The target is an HTH gntR-type domain-containing protein from an unclassified Luteimonas.

Target sequence: MNADSKRIYMHRTLKRALRAGRYAPGEHLDVAALADEYGVSGVPIRAALQRLLGEGLIEDHHREGMHVPLPDESELRQHYEWMQRLTMMACDMPVRPAAPASSTPAPDSTNTATQTWALFDSIAEAIDLKDMRAAIRLANDRLAPIRHAKLDLLPNAEADLAELCRLWQQRDLASLKAELHVYFERRKVLASRIVTTLRARRTQR

Starting minibinder sequence: MKLTKDEIEELFLIAMILYDDGADSDVLRAILRILARQLSDDEFFRVLKELFPFLADYNIEKYVREFKRR

Structure prediction before any mutation:
């Protein structure tokens, strides 16, 4: 694989790893450690991290290097508010008809975080407004590490997701919009407890 | 016909781009059939697992059998 291909590959691979929760909120993304993990030099790793930084998916902590974002309570609540507004607006937009078959296998995991990401990505794909699609995808990717670090604080998470998926499959956009409002209100209420738990996990050894 | 290691890696990168971008499933499937012919069952399993990290192993094994059959 040539240098340009390694750069593209590492950018996409690290982005997919973030979505999958491979790196925890607040984790240091060390160039040497990542290079060892993926069997490449530091050059494509640094390039990929710079691109992820430019996309807003990681943070530059200067002397401490690149990190997976760990929001405070206010920031997390704002991320939920933004995703809520985007997805509810999407319900008011023209959407492409459901495809008869997906180009990819459907998720078949008990991992609610993975399936949540897939739902919102499917909604983004259906919107015929490029800038809104991009905004939903970014918001979805920023929340993905938080969802994987998920807590027993949301005991109905699987049922909530199942209802959103059902309404989306039916293109019942009015009911979906109402359910999205409730879904994100619940998460905003829990933002403080979520952040407290994520910070406690980061200090564990 | 055997592809080189570099050619196999480039095809996998193209498959990853097509999957990530939600592109034409027919082209993605064609690339995966080519990779299935070039790779062992274990190698192809790892390719599919990397491409579809959300799938359970039994579903990956099912796809290995399906792509290898043709």
């Amino acid at each position: 694989m040539n240098a340009d291909s390694k750069r593209i590959y590492m950018h996409r691979t690290l982005k997919r790893a973030l979505r999958a929760g491979r790196y925890a909120p607040g984790e240091h993304l060390d160039v040497a450690a990542l290079a060892d993990e993926y069997g490449v030099s530091g050059v494509p790793i640094r390039a990929a991290l710079q691109r992820l930084l430019g996309e807003g998916l990681i943070e530059d902590h200067h002397r401490e290097g690149m990190h997976v974002p760990l929001p405070d309570e206010s920031e997390l609540r704002q991320h939920y508010e933004w995703m809520q507004r985007l997805t509810m607006m999407a319900c008011d937009m023209p959407v492409r008809p459901a495809a008869p078959a997906s180009s990819t296998p459907a998720p078949d995991s008990t991992n609610t975080a993975t399936q949540t990401w897939a739902l919102f990505d499917s909604i983004a794909e259906a919107i015929d407004l490029k800038d809104m699609r991009a905004a939903i995808r970014l918001a979805n990717d920023r929340l993905a590490p938080i969802r994987h670090a998920k807590l027993d604080l949301l005991p109905n998470a699987e049922a909530d997701l199942a209802e959103l998926c059902r309404l989306w499959q039916q293109r019942d956009l009015a009911s979906l919009k109402a359910e999205l409002h409730v879904y994100f209100e619940r998460r905003k209420v829990l933002a403080s407890r979520i952040v407290t738990t994520l910070r406690a996990r980061r200090t564990q050894r | 016909m055997k592809l080189t290691k570099d050619e196999i890696e480039e095809l996998f990168l193209i498959a990853m781009i097509l999957y990530d971008d939600g592109a034409d499933s027919d082209v993605l499937r064609a690339i995966l059939r080519i990779l299935a012919r070039q790779l062992s069952d274990d190698e192809f399993f790892r390719v599919l697992k990397e491409l579809f990290p959300f799938l359970a192993d039994y579903n990956i094994e099912k796809y290995v059998r399906e792509f290898k059959r043709r």

Every structure and outcome here is computed rather than measured, with each effect inferred by comparing predicted interfaces.

Does tyrosine in place of the binder's Ser25 favour or disfavour binding? By prediction it does neither, and the change is set aside. The starting design has no reliable position on the target, so there are no earlier contacts to compare. The new ring, on the binder's second helix, rests against the target's Ser103, but a small polar residue offers it little surface to bury.

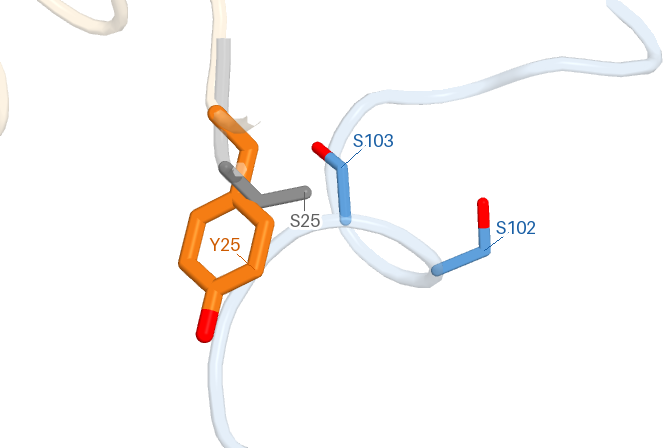
Tyrosine in place of Ser25 is shown with the target's Ser102 and Ser103, with the old side chain in gray, the new one in orange and the target's residues in blue. The close-ups each come from a single predicted structure, whose polar contacts are dashed; some don't hold up in repeat predictions, and the text doesn't count them.

Where does a candidate with tryptophan in place of the binder's Pro53 rank against the starting design? Far above it in predicted binding, so it becomes the best design so far. With proline in this loop after the third helix, the binder has no settled placement. Tryptophan packs against the target's Arg16, Arg19, Ala20, Thr114 and Trp117, bridging helical stretches that lie far apart in sequence. Its broad, flat ring suits both the long stems of arginines and an aromatic neighbour, and it probably acts as an anchor.

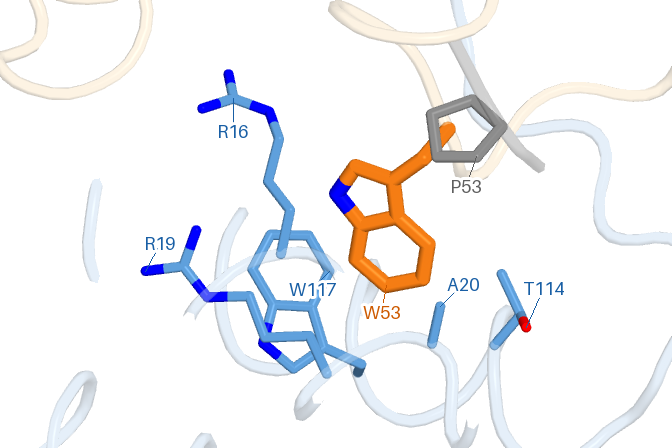
Tryptophan in place of Pro53 is shown with the target's Arg16, Arg19, Ala20, Thr114 and Trp117.

What does tyrosine in place of Glu9, on the binder's first helix, do to binding? It is predicted to impair it severely, and glutamate stays. Glu9 only grazes the target's Met1, whereas tyrosine packs against it. More contact is evidently not enough, and the contacts alone do not explain the decline.

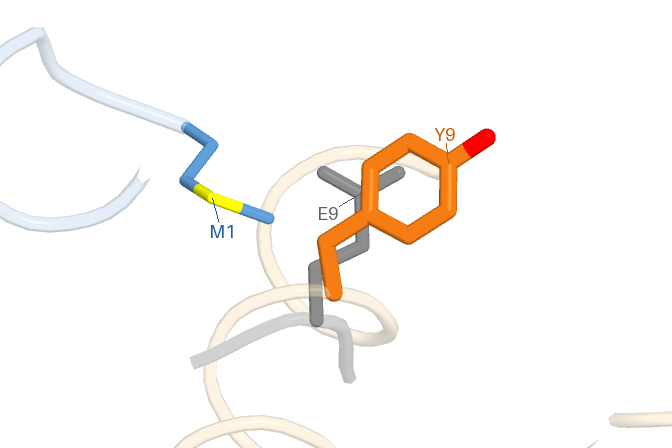
Tyrosine in place of Glu9 is shown with the target's Met1.

Would valine in place of Leu51, on the binder's third helix, be worth keeping? No, predicted binding declines sharply. Leucine hardly reaches the target's Arg16, while the valine's backbone forms a hydrogen bond to it. The binder's Met16 also gains a backbone hydrogen bond to Arg16, and its Asp20 gains packing on the target's Arg12 and a salt bridge with Arg19.

Against those gains, the binder's Asp6 loses its hydrogen bond to the backbone of the target's Met1, and its Glu50 loses packing on the target's Tyr9 and a hydrogen bond to Thr13. Valine is shorter than leucine and less comfortable in a helix, so it may shift how the binder sits.

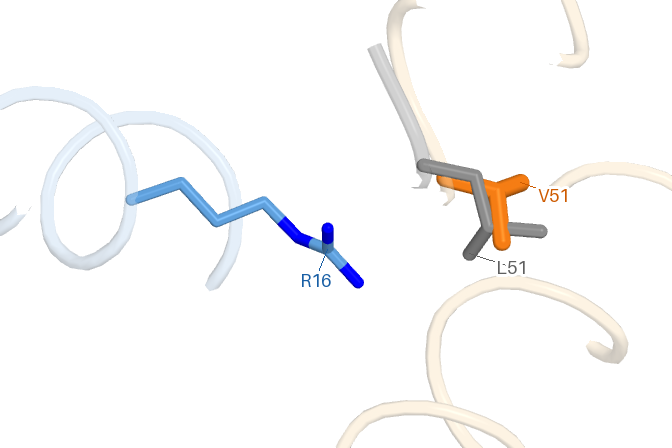
Valine in place of Leu51 is shown with the target's Arg16.

Does arginine in place of the binder's Leu51 sacrifice binding strength? Yes, a great deal of it in the prediction, and leucine is retained. The light touch on the target's Arg16 gives way to a complex with no dependable arrangement. A positive charge beside Arg16 could be repelled, but uncharged valine also fares badly, which suggests that leucine's shape matters too.

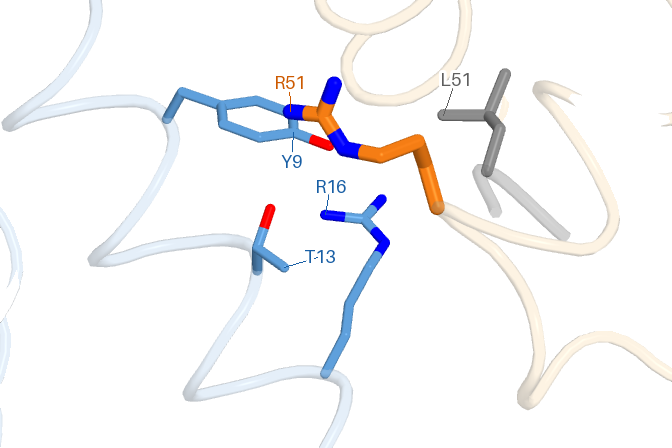
Arginine in place of Leu51, laid onto the earlier design's pose, is shown with the target's Tyr9, Thr13 and Arg16.

Does the binder hold the target more tightly with tyrosine in place of its Ile17? Seemingly not; its modelled grip loosens greatly, and the change is dropped. Isoleucine, on the first helix, packs against the target's Ile8 and Arg12. With tyrosine the binder no longer finds a clear position, perhaps because a long, rigid ring cannot fit where a compact hydrocarbon side chain does.

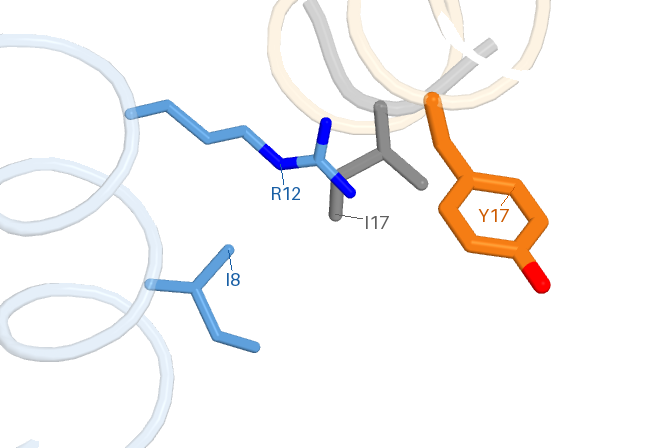
Tyrosine in place of Ile17 is shown with the target's Ile8 and Arg12.

Is binding favoured or disfavoured by histidine in place of the binder's Glu50? The prediction plainly favours it, and this candidate, which also carries Trp53, becomes the best design so far. Glutamate, on the third helix, forms hydrogen bonds to the target's Tyr9 and Thr13, packs on Tyr9, and bonds to Arg16 through its backbone. Histidine keeps the bonds to Thr13 and Arg16 and now packs against both residues, while giving up the contacts with Tyr9. The binder's Met16 also stops packing on Arg16.

A histidine ring can form a hydrogen bond while presenting a flat face to its neighbours. That combination may suit this spot better than a negative charge, even with an arginine nearby.

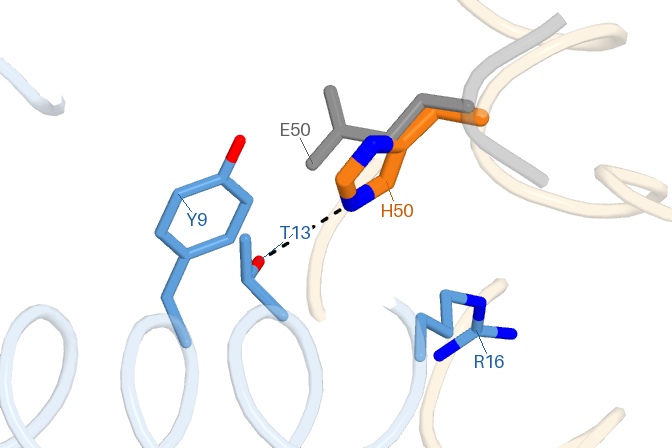
Histidine in place of Glu50 is shown with the target's Tyr9, Thr13 and Arg16.

How does a candidate with tryptophan in place of the binder's Ile17 rank against the best design so far? Far below it in computed binding, so isoleucine stays. As with tyrosine, the packing on the target's Ile8 and Arg12 gives way to an uncertain placement. The side chain that serves so well at position 53 is probably too bulky here.

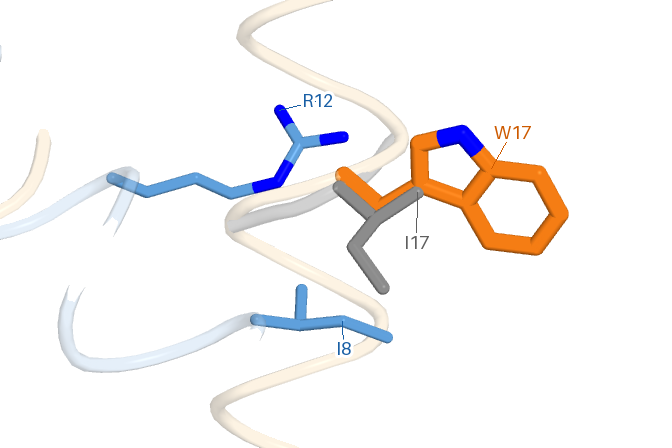
Tryptophan in place of Ile17 is shown with the target's Ile8 and Arg12.

With His50 now present, what does tyrosine in place of the binder's Glu9 do to binding? It is predicted to impair it again, plainly though less severely, and it is not adopted. In this design glutamate both packs on the target's Met1 and forms a hydrogen bond to its backbone, while tyrosine keeps only the packing. The lost bond cannot be the whole explanation, since tyrosine also does poorly in the earlier design, which lacks that bond. A flexible, charged side chain may simply suit the start of the target's chain better than a ring.

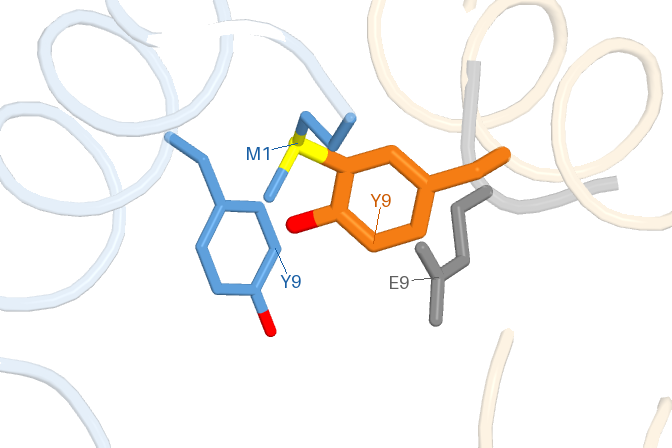
Tyrosine in place of Glu9 is shown with the target's Met1 and Tyr9.

Is asparagine in place of the binder's Ile17 worth adopting? No, binding is expected to fall steeply. Asparagine still packs on the target's Arg12 and adds a hydrogen bond to it, and the binder's Asp20 gains packing there too. But the contact with the target's Ile8 disappears, and the new polar bond apparently cannot replace that hydrophobic fit. Taken with the two aromatic candidates, this suggests that the position needs both moderate size and a nonpolar surface.

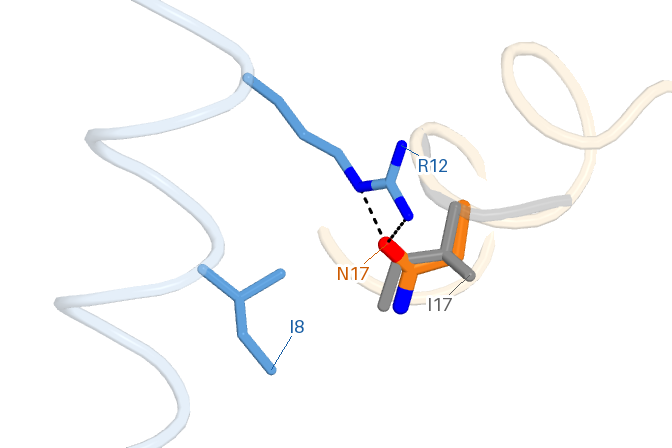
Asparagine in place of Ile17 is shown with the target's Ile8 and Arg12.

Is binding strength given up by putting proline back in place of the binder's Trp53? Yes, the predicted loss is large, and tryptophan remains. Without its packing on the target's Arg16, Arg19, Ala20, Thr114 and Trp117, the binder again has no reliable placement. His50 cannot make up for it, which supports reading tryptophan as the anchor.

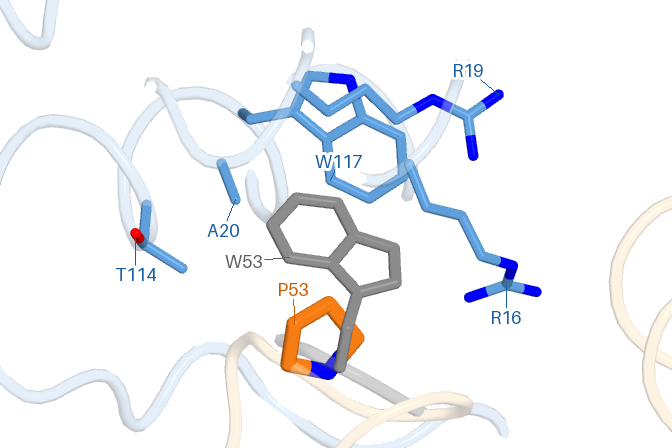
Proline in place of Trp53 is shown with the target's Arg16, Arg19, Ala20, Thr114 and Trp117.

Does phenylalanine in place of the binder's Ala56 tighten its hold? Seemingly not; the modelled hold is clearly looser, so alanine is kept. Alanine, in the same loop as Trp53, packs against Asp108 in a loop of the target, whereas the larger phenylalanine only brushes it. Elsewhere, the binder's Asp20 gains packing on the target's Arg12, and its Glu9 loses the hydrogen bond to the target's Met1. A small side chain probably lets the two loops approach closely, while a greasy ring is a poor partner for aspartate.

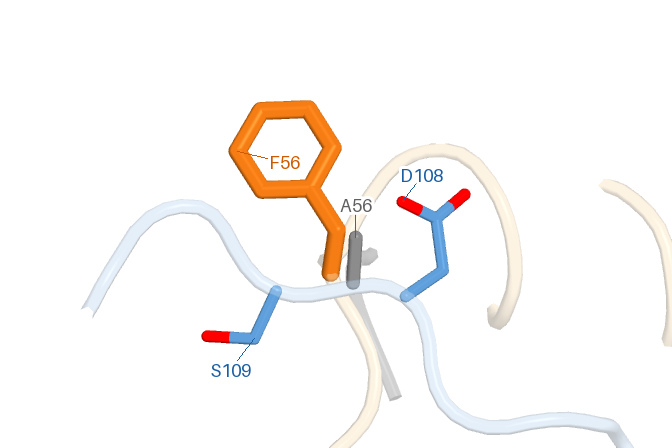
Phenylalanine in place of Ala56 is shown with the target's Asp108 and Ser109.

Does asparagine in place of the binder's Asp20 favour or disfavour binding? It strongly disfavours predicted binding and is not carried forward. Aspartate, on the first helix, forms salt bridges with the target's Arg12 and Arg16. Asparagine has nearly the same shape but no charge, and with it the complex has no trustworthy arrangement. So close a comparison points to the negative charge as what these arginines need.

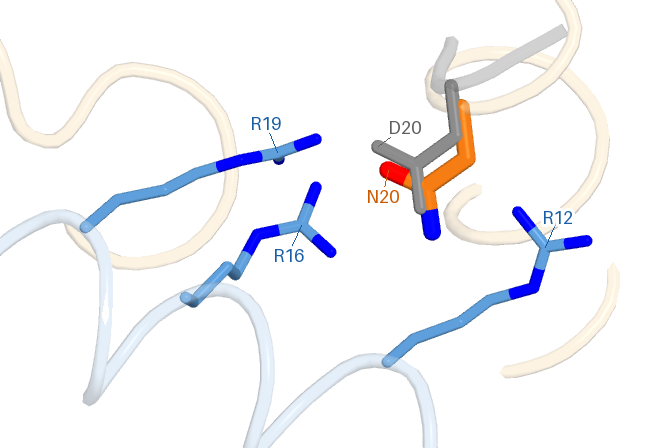
Asparagine in place of Asp20, laid onto the earlier design's pose, is shown with the target's Arg12, Arg16 and Arg19.

Where should a candidate with glutamine in place of the binder's Leu51 be ranked? Far below the best design so far in predicted binding, so leucine stays. Leucine has only a glancing contact with the target's Arg16, yet with glutamine the binder's position becomes uncertain. Smaller, charged and neutral polar replacements have now all fared badly. Leucine may support the binder's own packing near Trp53, although its contacts with the target cannot show this.

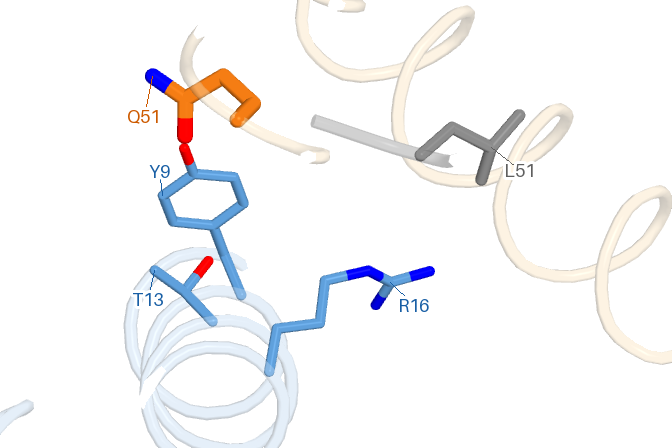
Glutamine in place of Leu51, laid onto the earlier design's pose, is shown with the target's Tyr9, Thr13 and Arg16.

What does alanine in place of Val47, on the binder's third helix, do to binding? It is predicted to enhance it plainly, and the change is kept. Neither side chain makes a lasting contact with the target. Elsewhere, the binder's Met16 regains packing on the target's Arg16 and its Tyr63 now packs on the target's Pro105, while its Glu9 loses the hydrogen bond to the target's Met1. The effect is presumably indirect: alanine is smaller and favours helices, and may let the binder settle into a better fit.

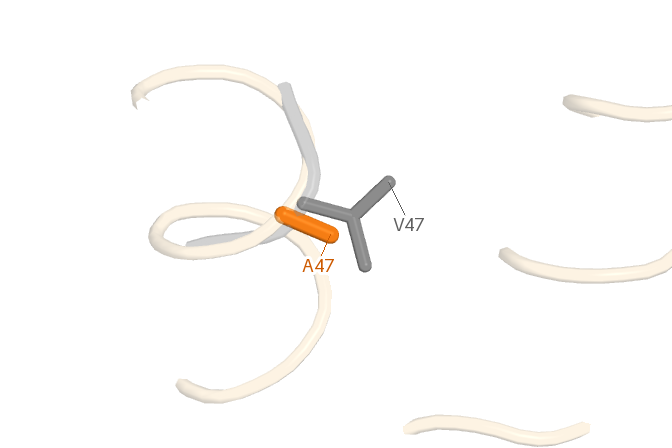
Alanine in place of Val47 is shown with no target residue close enough to be drawn.

The best design overall carries Ala47, His50 and Trp53. It ranks far above the start in predicted binding, and its interface is modelled with confidence.

Final sequence: MKLTKDEIEELFLIAMILYDDGADSDVLRAILRILARQLSDDEFFRALKHLFWFLADYNIEKYVREFKRR

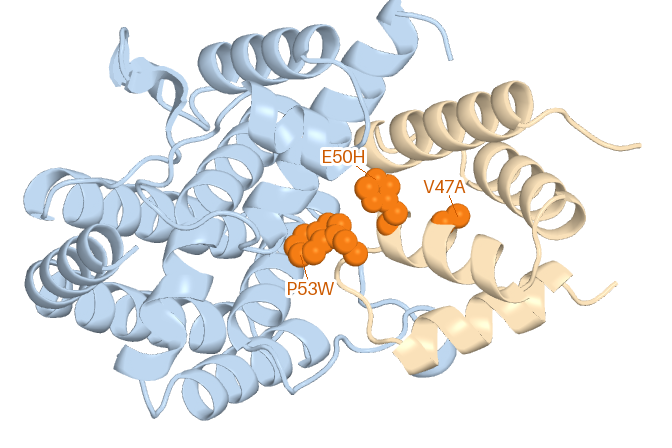
The whole final complex is shown with the target in pale blue, the binder in pale orange and the side chains that differ from the start as orange spheres.

What, then, does this target want from a binder? The predictions favour tryptophan at position 53, lying against the target's Arg16, Arg19, Ala20, Thr114 and Trp117. They also favour a negative charge at position 20, facing the target's Arg12 and Arg16, and a compact hydrophobic residue such as isoleucine at position 17, against its Ile8 and Arg12. The binder's Phe12, Leu13, Met16, Asp21 and Phe54 add to the modelled interface, though none is tested by a change.

Around that centre, the predictions prefer histidine at 50 for packing and hydrogen bonding, leucine at 51, glutamate over tyrosine at 9, and small alanines at 47 and 56. They argue against proline at 53, removing the charge at 20, aromatic rings or asparagine at 17, a bulky ring at 56, and replacing Leu51 just because it makes so little contact with the target.